# Minibinder variants against the Blochmannia DNA polymerase III chi subunit

The target is the chi subunit of DNA polymerase III from Blochmannia.

Target sequence: MIYKQGTFYLLPFIHHKNDLNTIEQLVCHLTKIHWRLGKTILITCDTHDQAKKINEALWNFEKNSFLPHGLFSKNTYNIPITIYWSQCCYDNKYRNTLINLMQKNKNFFLNFHEIIDFVPNEDNLKKLARIRYKSYRSLGFNLKTTHISTKNQ

Starting binder: SNLSPEEKAALDKENRRMLAQFIVLARFIYNDIKEHPSEATKKVFEALKKIIEKYDAGGLSPDEVLALLHEIKKTLRELERIEDEAEKAQ

Backbone model:
């Protein structure tokens, strides 16, 4: 039984437009990997614009990657990969895995089997990531930290 | 092709799994539009109906499964465009 696991991905420098696209591509690939393992997924974003960019990236990142994703809607289509942003109202639907892009915690992070989070390469955002890390530990998550894999090695 | 028979079979199995999951979503959306019809969603509704009918008829080849996956993706993207346009008009 694997229960309450979490991974923090260490991000490279994020000041570039290319770095922003790299984060979007990382989220897309992580979404694909976890979905193919049979997991329902919530992706949480700071803003509606960020959520829209992630949703569009999921449509376009691979020609034959067919992921059932969509932006949160009150119409309750039961979308297995749902994208939230900070103004969304909490729903009570179970989802196995959280992929968190929000800098500050929200109350709905309590009911995940697995959390995926990120450590930005910027000192103030690293402090916020440490707060999230401690919060997940207090909720009983077993946490690890991983570097983003590169082909340069 | 460059794929072995085993690789083709594994890909087809994965595509059929994905199609089944997309069909569940397609049915929910089809029923929602049926209960709340509009001119803006008329083409999406008809596309979903045909997709569901093709799936329910069964007997899909691997290429037909892949084609149906692309049809669903295109249809869901069009619905998102319609919903975004409706939000902006408010």

All structures and effects on binding described here come from computer modelling, and none is measured.

## Round 1: histidine 70 to glutamine, arginine 77 to tryptophan

On the binder's third helix, His70 hydrogen-bonds to target Asn64 and rests against Phe66. Binder Arg77 forms a salt bridge with target Glu56, lies against Trp59 and hydrogen-bonds to Asn60.

Provided both changes are present, the binder's hold is predicted to loosen sharply, so the starting design remains the baseline. No reliable bound structure emerges. Losing the salt bridge may matter, but the two changes cannot be separated here.

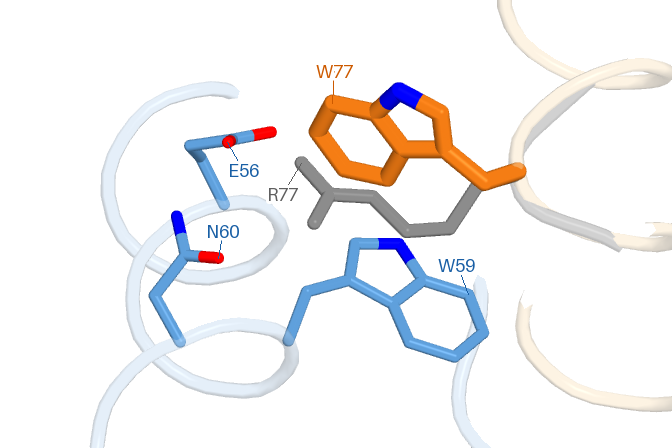
Arginine 77 to tryptophan, overlaid on the earlier pose, with the old side chain gray, the new one orange and target Glu56, Trp59 and Asn60 blue. Dashes in these pictures mark polar contacts in a single prediction; only those that persist from model to model count as bonds in the text.

## Round 2: arginine 77 to serine

Binder Arg77, the partner of target Glu56, Trp59 and Asn60, now changes alone.

The serine variant's predicted affinity decreases greatly, and the baseline stays. The model cannot place this binder with confidence. Serine is short and uncharged, so it probably replaces neither arginine's charge pairing nor its long contact with the tryptophan ring.

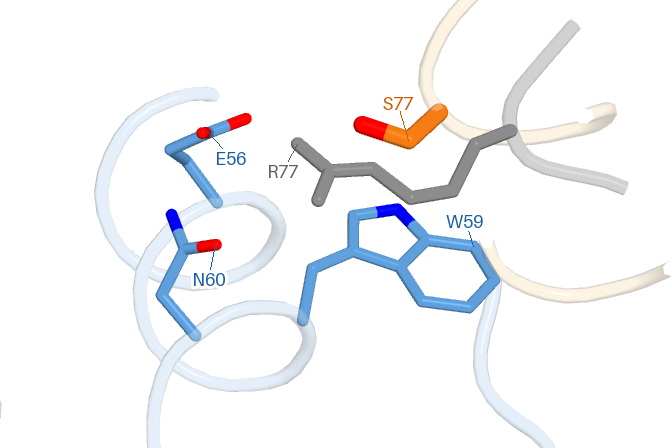
Arginine 77 to serine, with target Glu56, Trp59 and Asn60.

## Round 3: phenylalanine 22 to asparagine

Phe22, on the binder's first helix, sits against target loop residues Phe66, Leu67 and Pro68.

The short version for asparagine here: likely better binding in the model, and the change enters the baseline. Asn22 hydrogen-bonds to the backbone of target Phe66, while binder Lys73 gains a bond to the backbone of target Lys63. A small amide that pairs with the loop's main chain seems to suit this spot better than a ring.

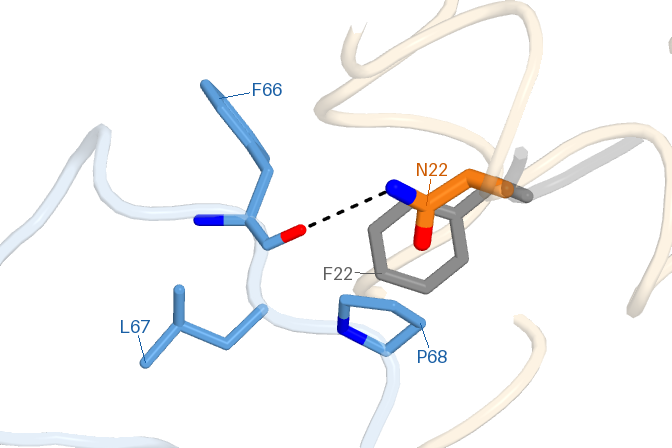
Phenylalanine 22 to asparagine, with target Phe66, Leu67 and Pro68.

## Round 4: histidine 70 to aspartate

In the baseline, binder His70 touches target Lys63 and Phe66 and hydrogen-bonds to Asn64.

With aspartate, the modelled binder appears to bind far less tightly, and the change is dropped. Its placement is uncertain. A carboxylate is costly to shield from water and plausibly makes a poor substitute for a ring beside target Phe66.

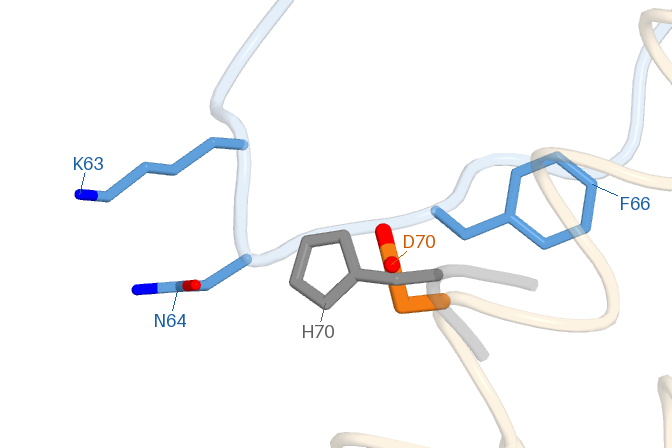
Histidine 70 to aspartate, with target Lys63, Asn64 and Phe66.

## Round 5: phenylalanine 28 to asparagine

Binder Phe28, on the first helix, leans on target Tyr77.

Provided asparagine is present, the binder's hold is expected to tighten, and this change is carried forward. Asn28 only grazes target Tyr77 and Asn78, and binder Lys73 loses its contact with target Phe66. These contacts do not explain the gain.

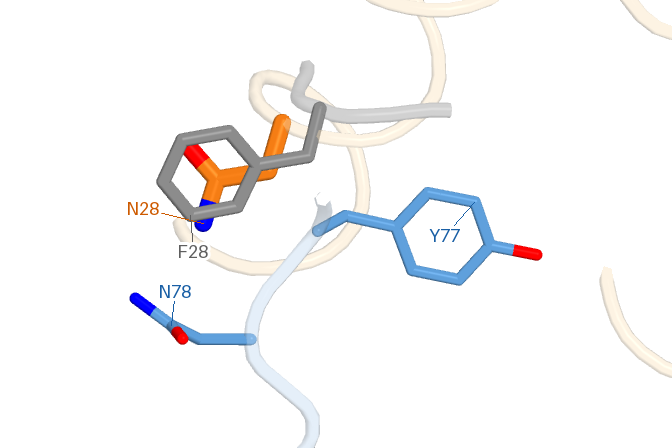
Phenylalanine 28 to asparagine, with target Tyr77 and Asn78.

## Round 6: glutamate 80 to methionine, aspartate 84 to lysine

On the third helix, binder Glu80 hydrogen-bonds to target Asn55 and Trp59 and touches the Trp59 ring, but lies near the similarly charged Glu56. Binder Asp84 just reaches target Lys52.

The double variant's computed affinity increases, and both changes join the baseline. Met80 settles against target Leu71, while Lys84 hardly meets target Lys52. The binder shifts: its Glu14 and Arg17 engage target Trp35, and its Ile29 and Asp32 leave target Tyr77. Less charge repulsion and a new nonpolar contact may both help, though this round cannot credit either change alone.

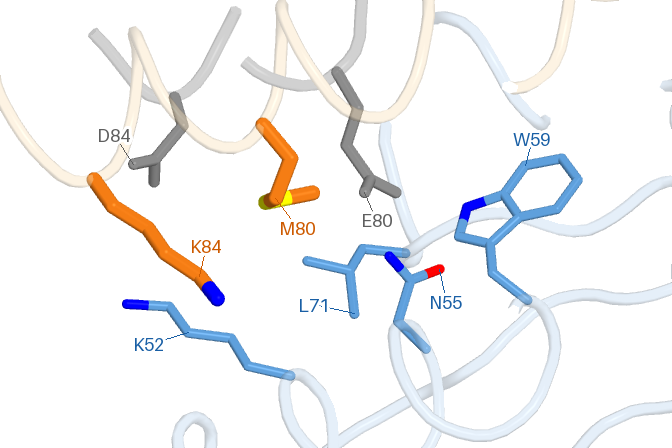
Glutamate 80 to methionine and aspartate 84 to lysine, with target Lys52, Asn55, Trp59 and Leu71.

## Round 7: aspartate 32 to serine, methionine 80 to isoleucine

Binder Asp32, on the first helix, makes a salt bridge to target Lys74 and a hydrogen bond to Asn75. Binder Met80 touches target Leu71.

The short version for this pair: much worse predicted binding, so neither is kept. There is no dependable structure to inspect. Serine gives up the charge, and isoleucine is branched and shorter than methionine; either could be responsible.

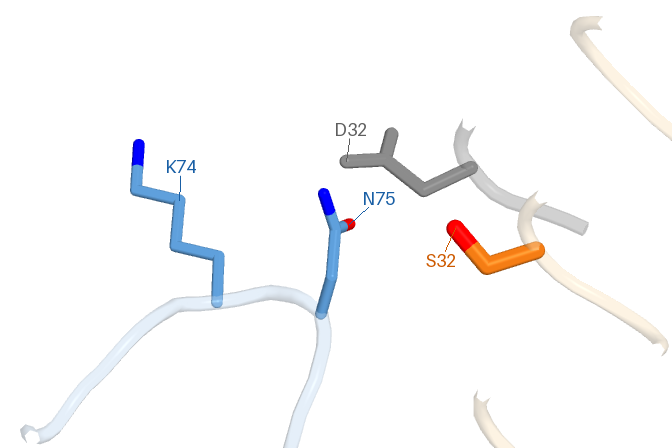
Aspartate 32 to serine, with target Lys74 and Asn75.

## Round 8: arginine 17 to glutamate, methionine 80 to valine

Binder Arg17, on the first helix, lies along target Trp35 and hydrogen-bonds to its backbone. Binder Met80 contacts target Leu71.

With both changes, the binder appears to bind far less tightly in the model, which finds no convincing arrangement. The baseline stands. Glutamate cannot donate arginine's hydrogen bond, and valine may fall short of target Leu71, but their shares of the loss are unknown.

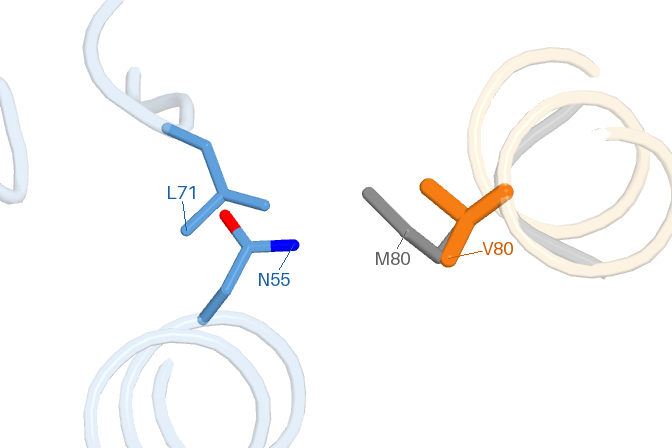
Methionine 80 to valine, overlaid on the earlier pose, with target Asn55 and Leu71.

## Round 9: methionine 18 to alanine

Met18, on the binder's first helix, touches target Trp35 and Phe66.

Provided alanine is present, the binder's grip is predicted to stay about the same, and the baseline keeps methionine. Ala18 retains only the Trp35 contact. Binder Lys73 gains hydrogen bonds to the target backbone at Glu62 and Lys63, while binder Arg77 loses its salt bridge. Gains and losses may roughly cancel.

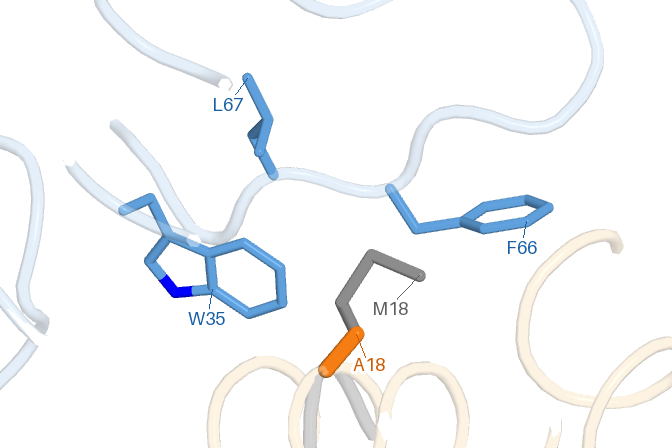
Methionine 18 to alanine, with target Trp35, Phe66 and Leu67.

## Round 10: asparagine 28 to glutamine

In the current baseline, binder Asn28 nestles against target Asn75, hydrogen-bonding to its backbone and to Asn78.

The glutamine variant's predicted affinity decreases steeply, so asparagine stays. Gln28 merely brushes target Asn78. The binder moves, bringing its Leu25 onto target Pro68 and Pro80 but taking its Glu14 and Arg17 off target Trp35. One extra carbon probably puts the amide out of register with its partners.

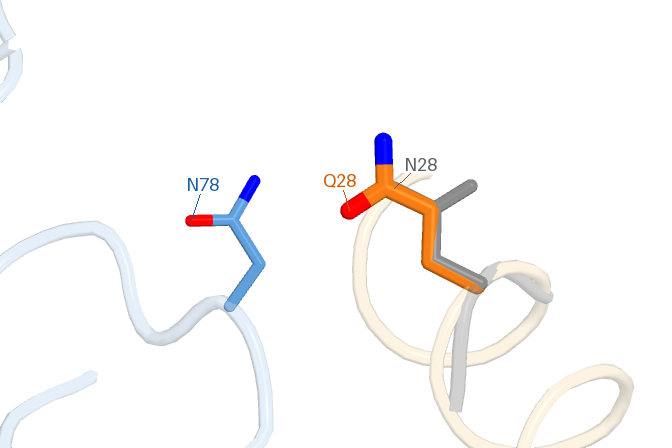
Asparagine 28 to glutamine, with target Asn78 and the old binder overlaid on the new pose.

## Round 11: leucine 76 to isoleucine

Binder Leu76, on the third helix, rests on target Trp59.

The short version for isoleucine: likely little change in computed binding, and leucine is retained. Ile76 still meets that ring, while binder Met80 moves from target Leu71 to Glu56 and Trp59. Either nonpolar shape seems able to cover the tryptophan.

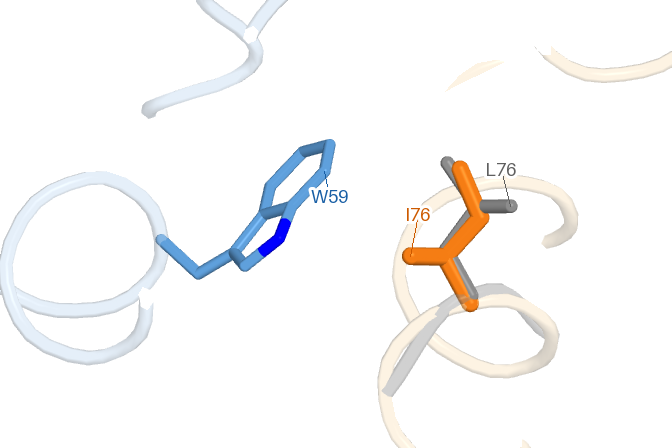
Leucine 76 to isoleucine, with target Trp59.

## Round 12: histidine 36 to glutamine, leucine 69 to asparagine

His36, in a binder loop, makes only marginal contact with target Lys74. Binder Leu69, on the third helix, presses against target Phe66.

With these changes, the modelled binder appears to bind much less tightly and has no trustworthy position. The baseline is unchanged. Lost nonpolar cover on target Phe66 is the likelier cause, although neither change is tested alone.

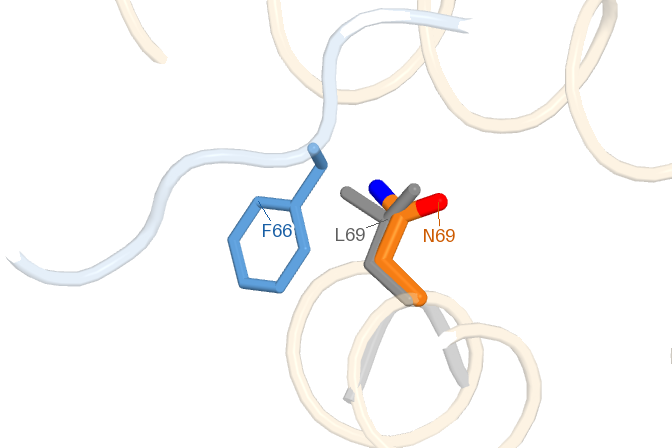
Leucine 69 to asparagine, overlaid on the earlier pose, with target Phe66.

## Round 13: leucine 25 to tyrosine, histidine 70 to leucine

Binder Leu25, on the first helix, contacts target Asn75 and Ile79. Binder His70 hydrogen-bonds to target Asn64 and touches Phe66.

Provided both changes are present, the binder's hold is expected to loosen greatly, and they are set aside. The complex is too uncertain to read. Tyrosine may crowd the target loop, while leucine cannot make histidine's hydrogen bond.

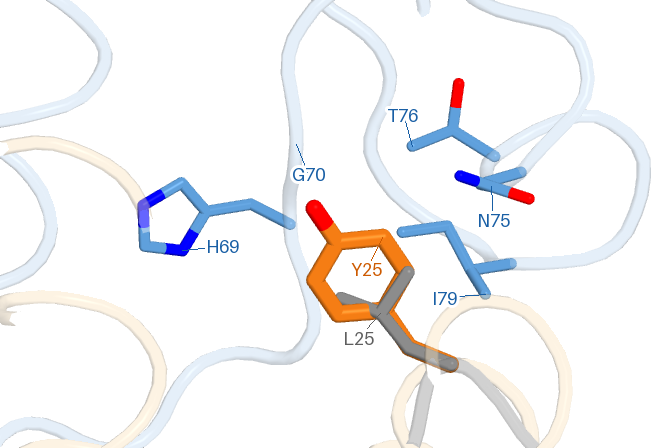
Leucine 25 to tyrosine, overlaid on the earlier pose, with target His69, Gly70, Asn75, Thr76 and Ile79.

## Round 14: methionine 80 to glutamate

Binder Met80, which touches target Leu71, returns to glutamate while binder Lys84 remains.

This variant's predicted affinity decreases, so methionine stays. Glu80 recovers its hydrogen bonds to target Asn55 and Trp59, and the binder shifts, moving its Arg17 from target Trp35 to Arg36. This isolates a benefit from methionine, and suggests that those bonds do not repay the cost of a negative charge near target Glu56.

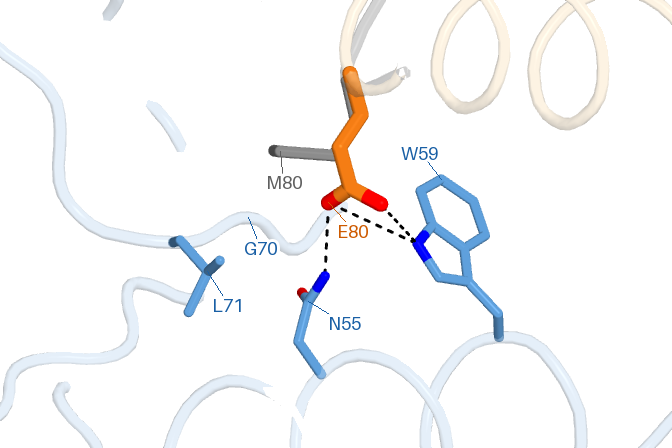
Methionine 80 to glutamate, with target Asn55, Trp59, Gly70 and Leu71 and the old binder overlaid on the new pose.

## Round 15: valine 24 to tryptophan, leucine 25 to methionine

On the first helix, binder Val24 skims target Asn78 and Ile79, and binder Leu25 sits against target Asn75 and Ile79.

The short version for these two: likely far worse binding by prediction, and neither is adopted. The model settles on no credible complex. Added bulk beside the target loop or the loss of leucine's shape could each account for this.

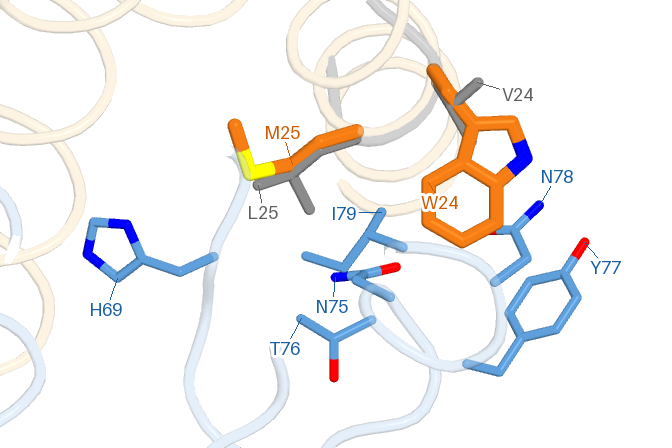
Valine 24 to tryptophan and leucine 25 to methionine, with target His69, Asn75, Thr76, Tyr77, Asn78 and Ile79.

## Round 16: lysine 73 to glutamate

Binder Lys73, on the third helix, lies against target Trp59 and Phe66 and hydrogen-bonds to the backbone of Trp59 and Ser65.

With glutamate, the binder appears to bind far less tightly in the model, so lysine stays. Glu73 keeps target Phe66 and bonds to the Asn64 backbone, but loses Trp59. The binder shifts, and its Glu14 and Arg17 no longer rest on target Trp35. Lysine probably serves backbone carbonyls that a carboxylate cannot satisfy.

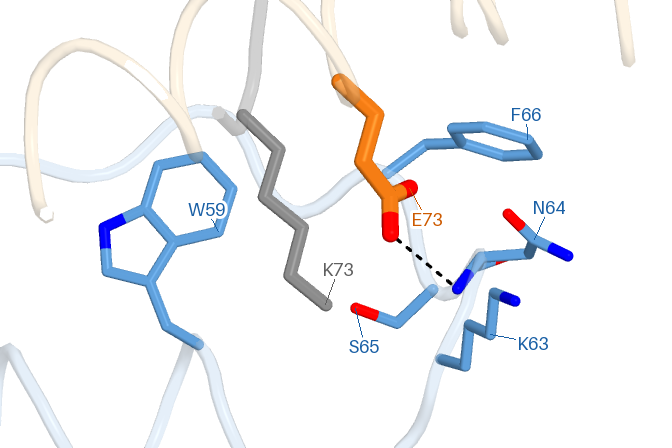
Lysine 73 to glutamate, with target Trp59, Lys63, Asn64, Ser65 and Phe66.

## The resulting design

The best design combines phenylalanine 22 to asparagine, phenylalanine 28 to asparagine, glutamate 80 to methionine and aspartate 84 to lysine. It is predicted to bind far better than the start, with a confidently modelled interface.

Final binder: SNLSPEEKAALDKENRRMLAQNIVLARNIYNDIKEHPSEATKKVFEALKKIIEKYDAGGLSPDEVLALLHEIKKTLRELMRIEKEAEKAQ

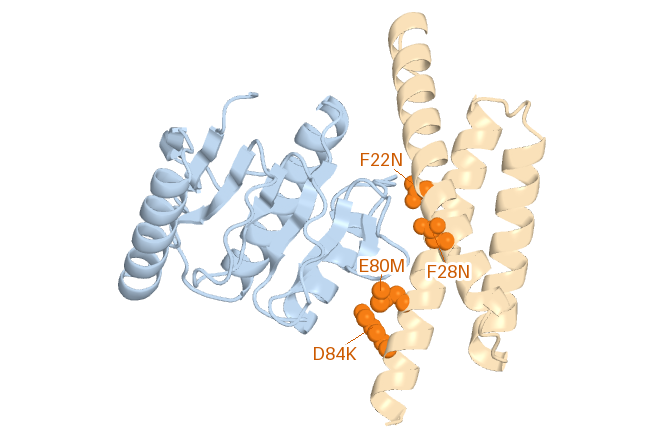
The whole final complex, with the target pale blue, the binder pale orange and side chains that differ from the start as orange spheres.

## What this target wants from a binder

On the binder's third helix, the predictions favor nonpolar cover for two target rings: Leu66 and Leu69 on Phe66, and leucine or isoleucine at 76 on Trp59. They also favor binder His70, Lys73 and Arg77, which combine ring contact with polar bonds, and methionine over glutamate at 80. Binder Lys84 has no separately demonstrated benefit.

On the first helix, they favor short amides at 22 and 28 that hydrogen-bond to the target's loop backbone. Binder Arg17, Leu25 and Asp32 look worth keeping, though each is changed only alongside another residue. Position 18 tolerates alanine.

The predictions argue against acidic side chains at binder positions 70, 73 and 80, serine at 77, phenylalanine at 22 or 28, and glutamine at 28. Paired changes also suggest caution with bulk at 24 and 25, a polar residue at 69 and branching at 80.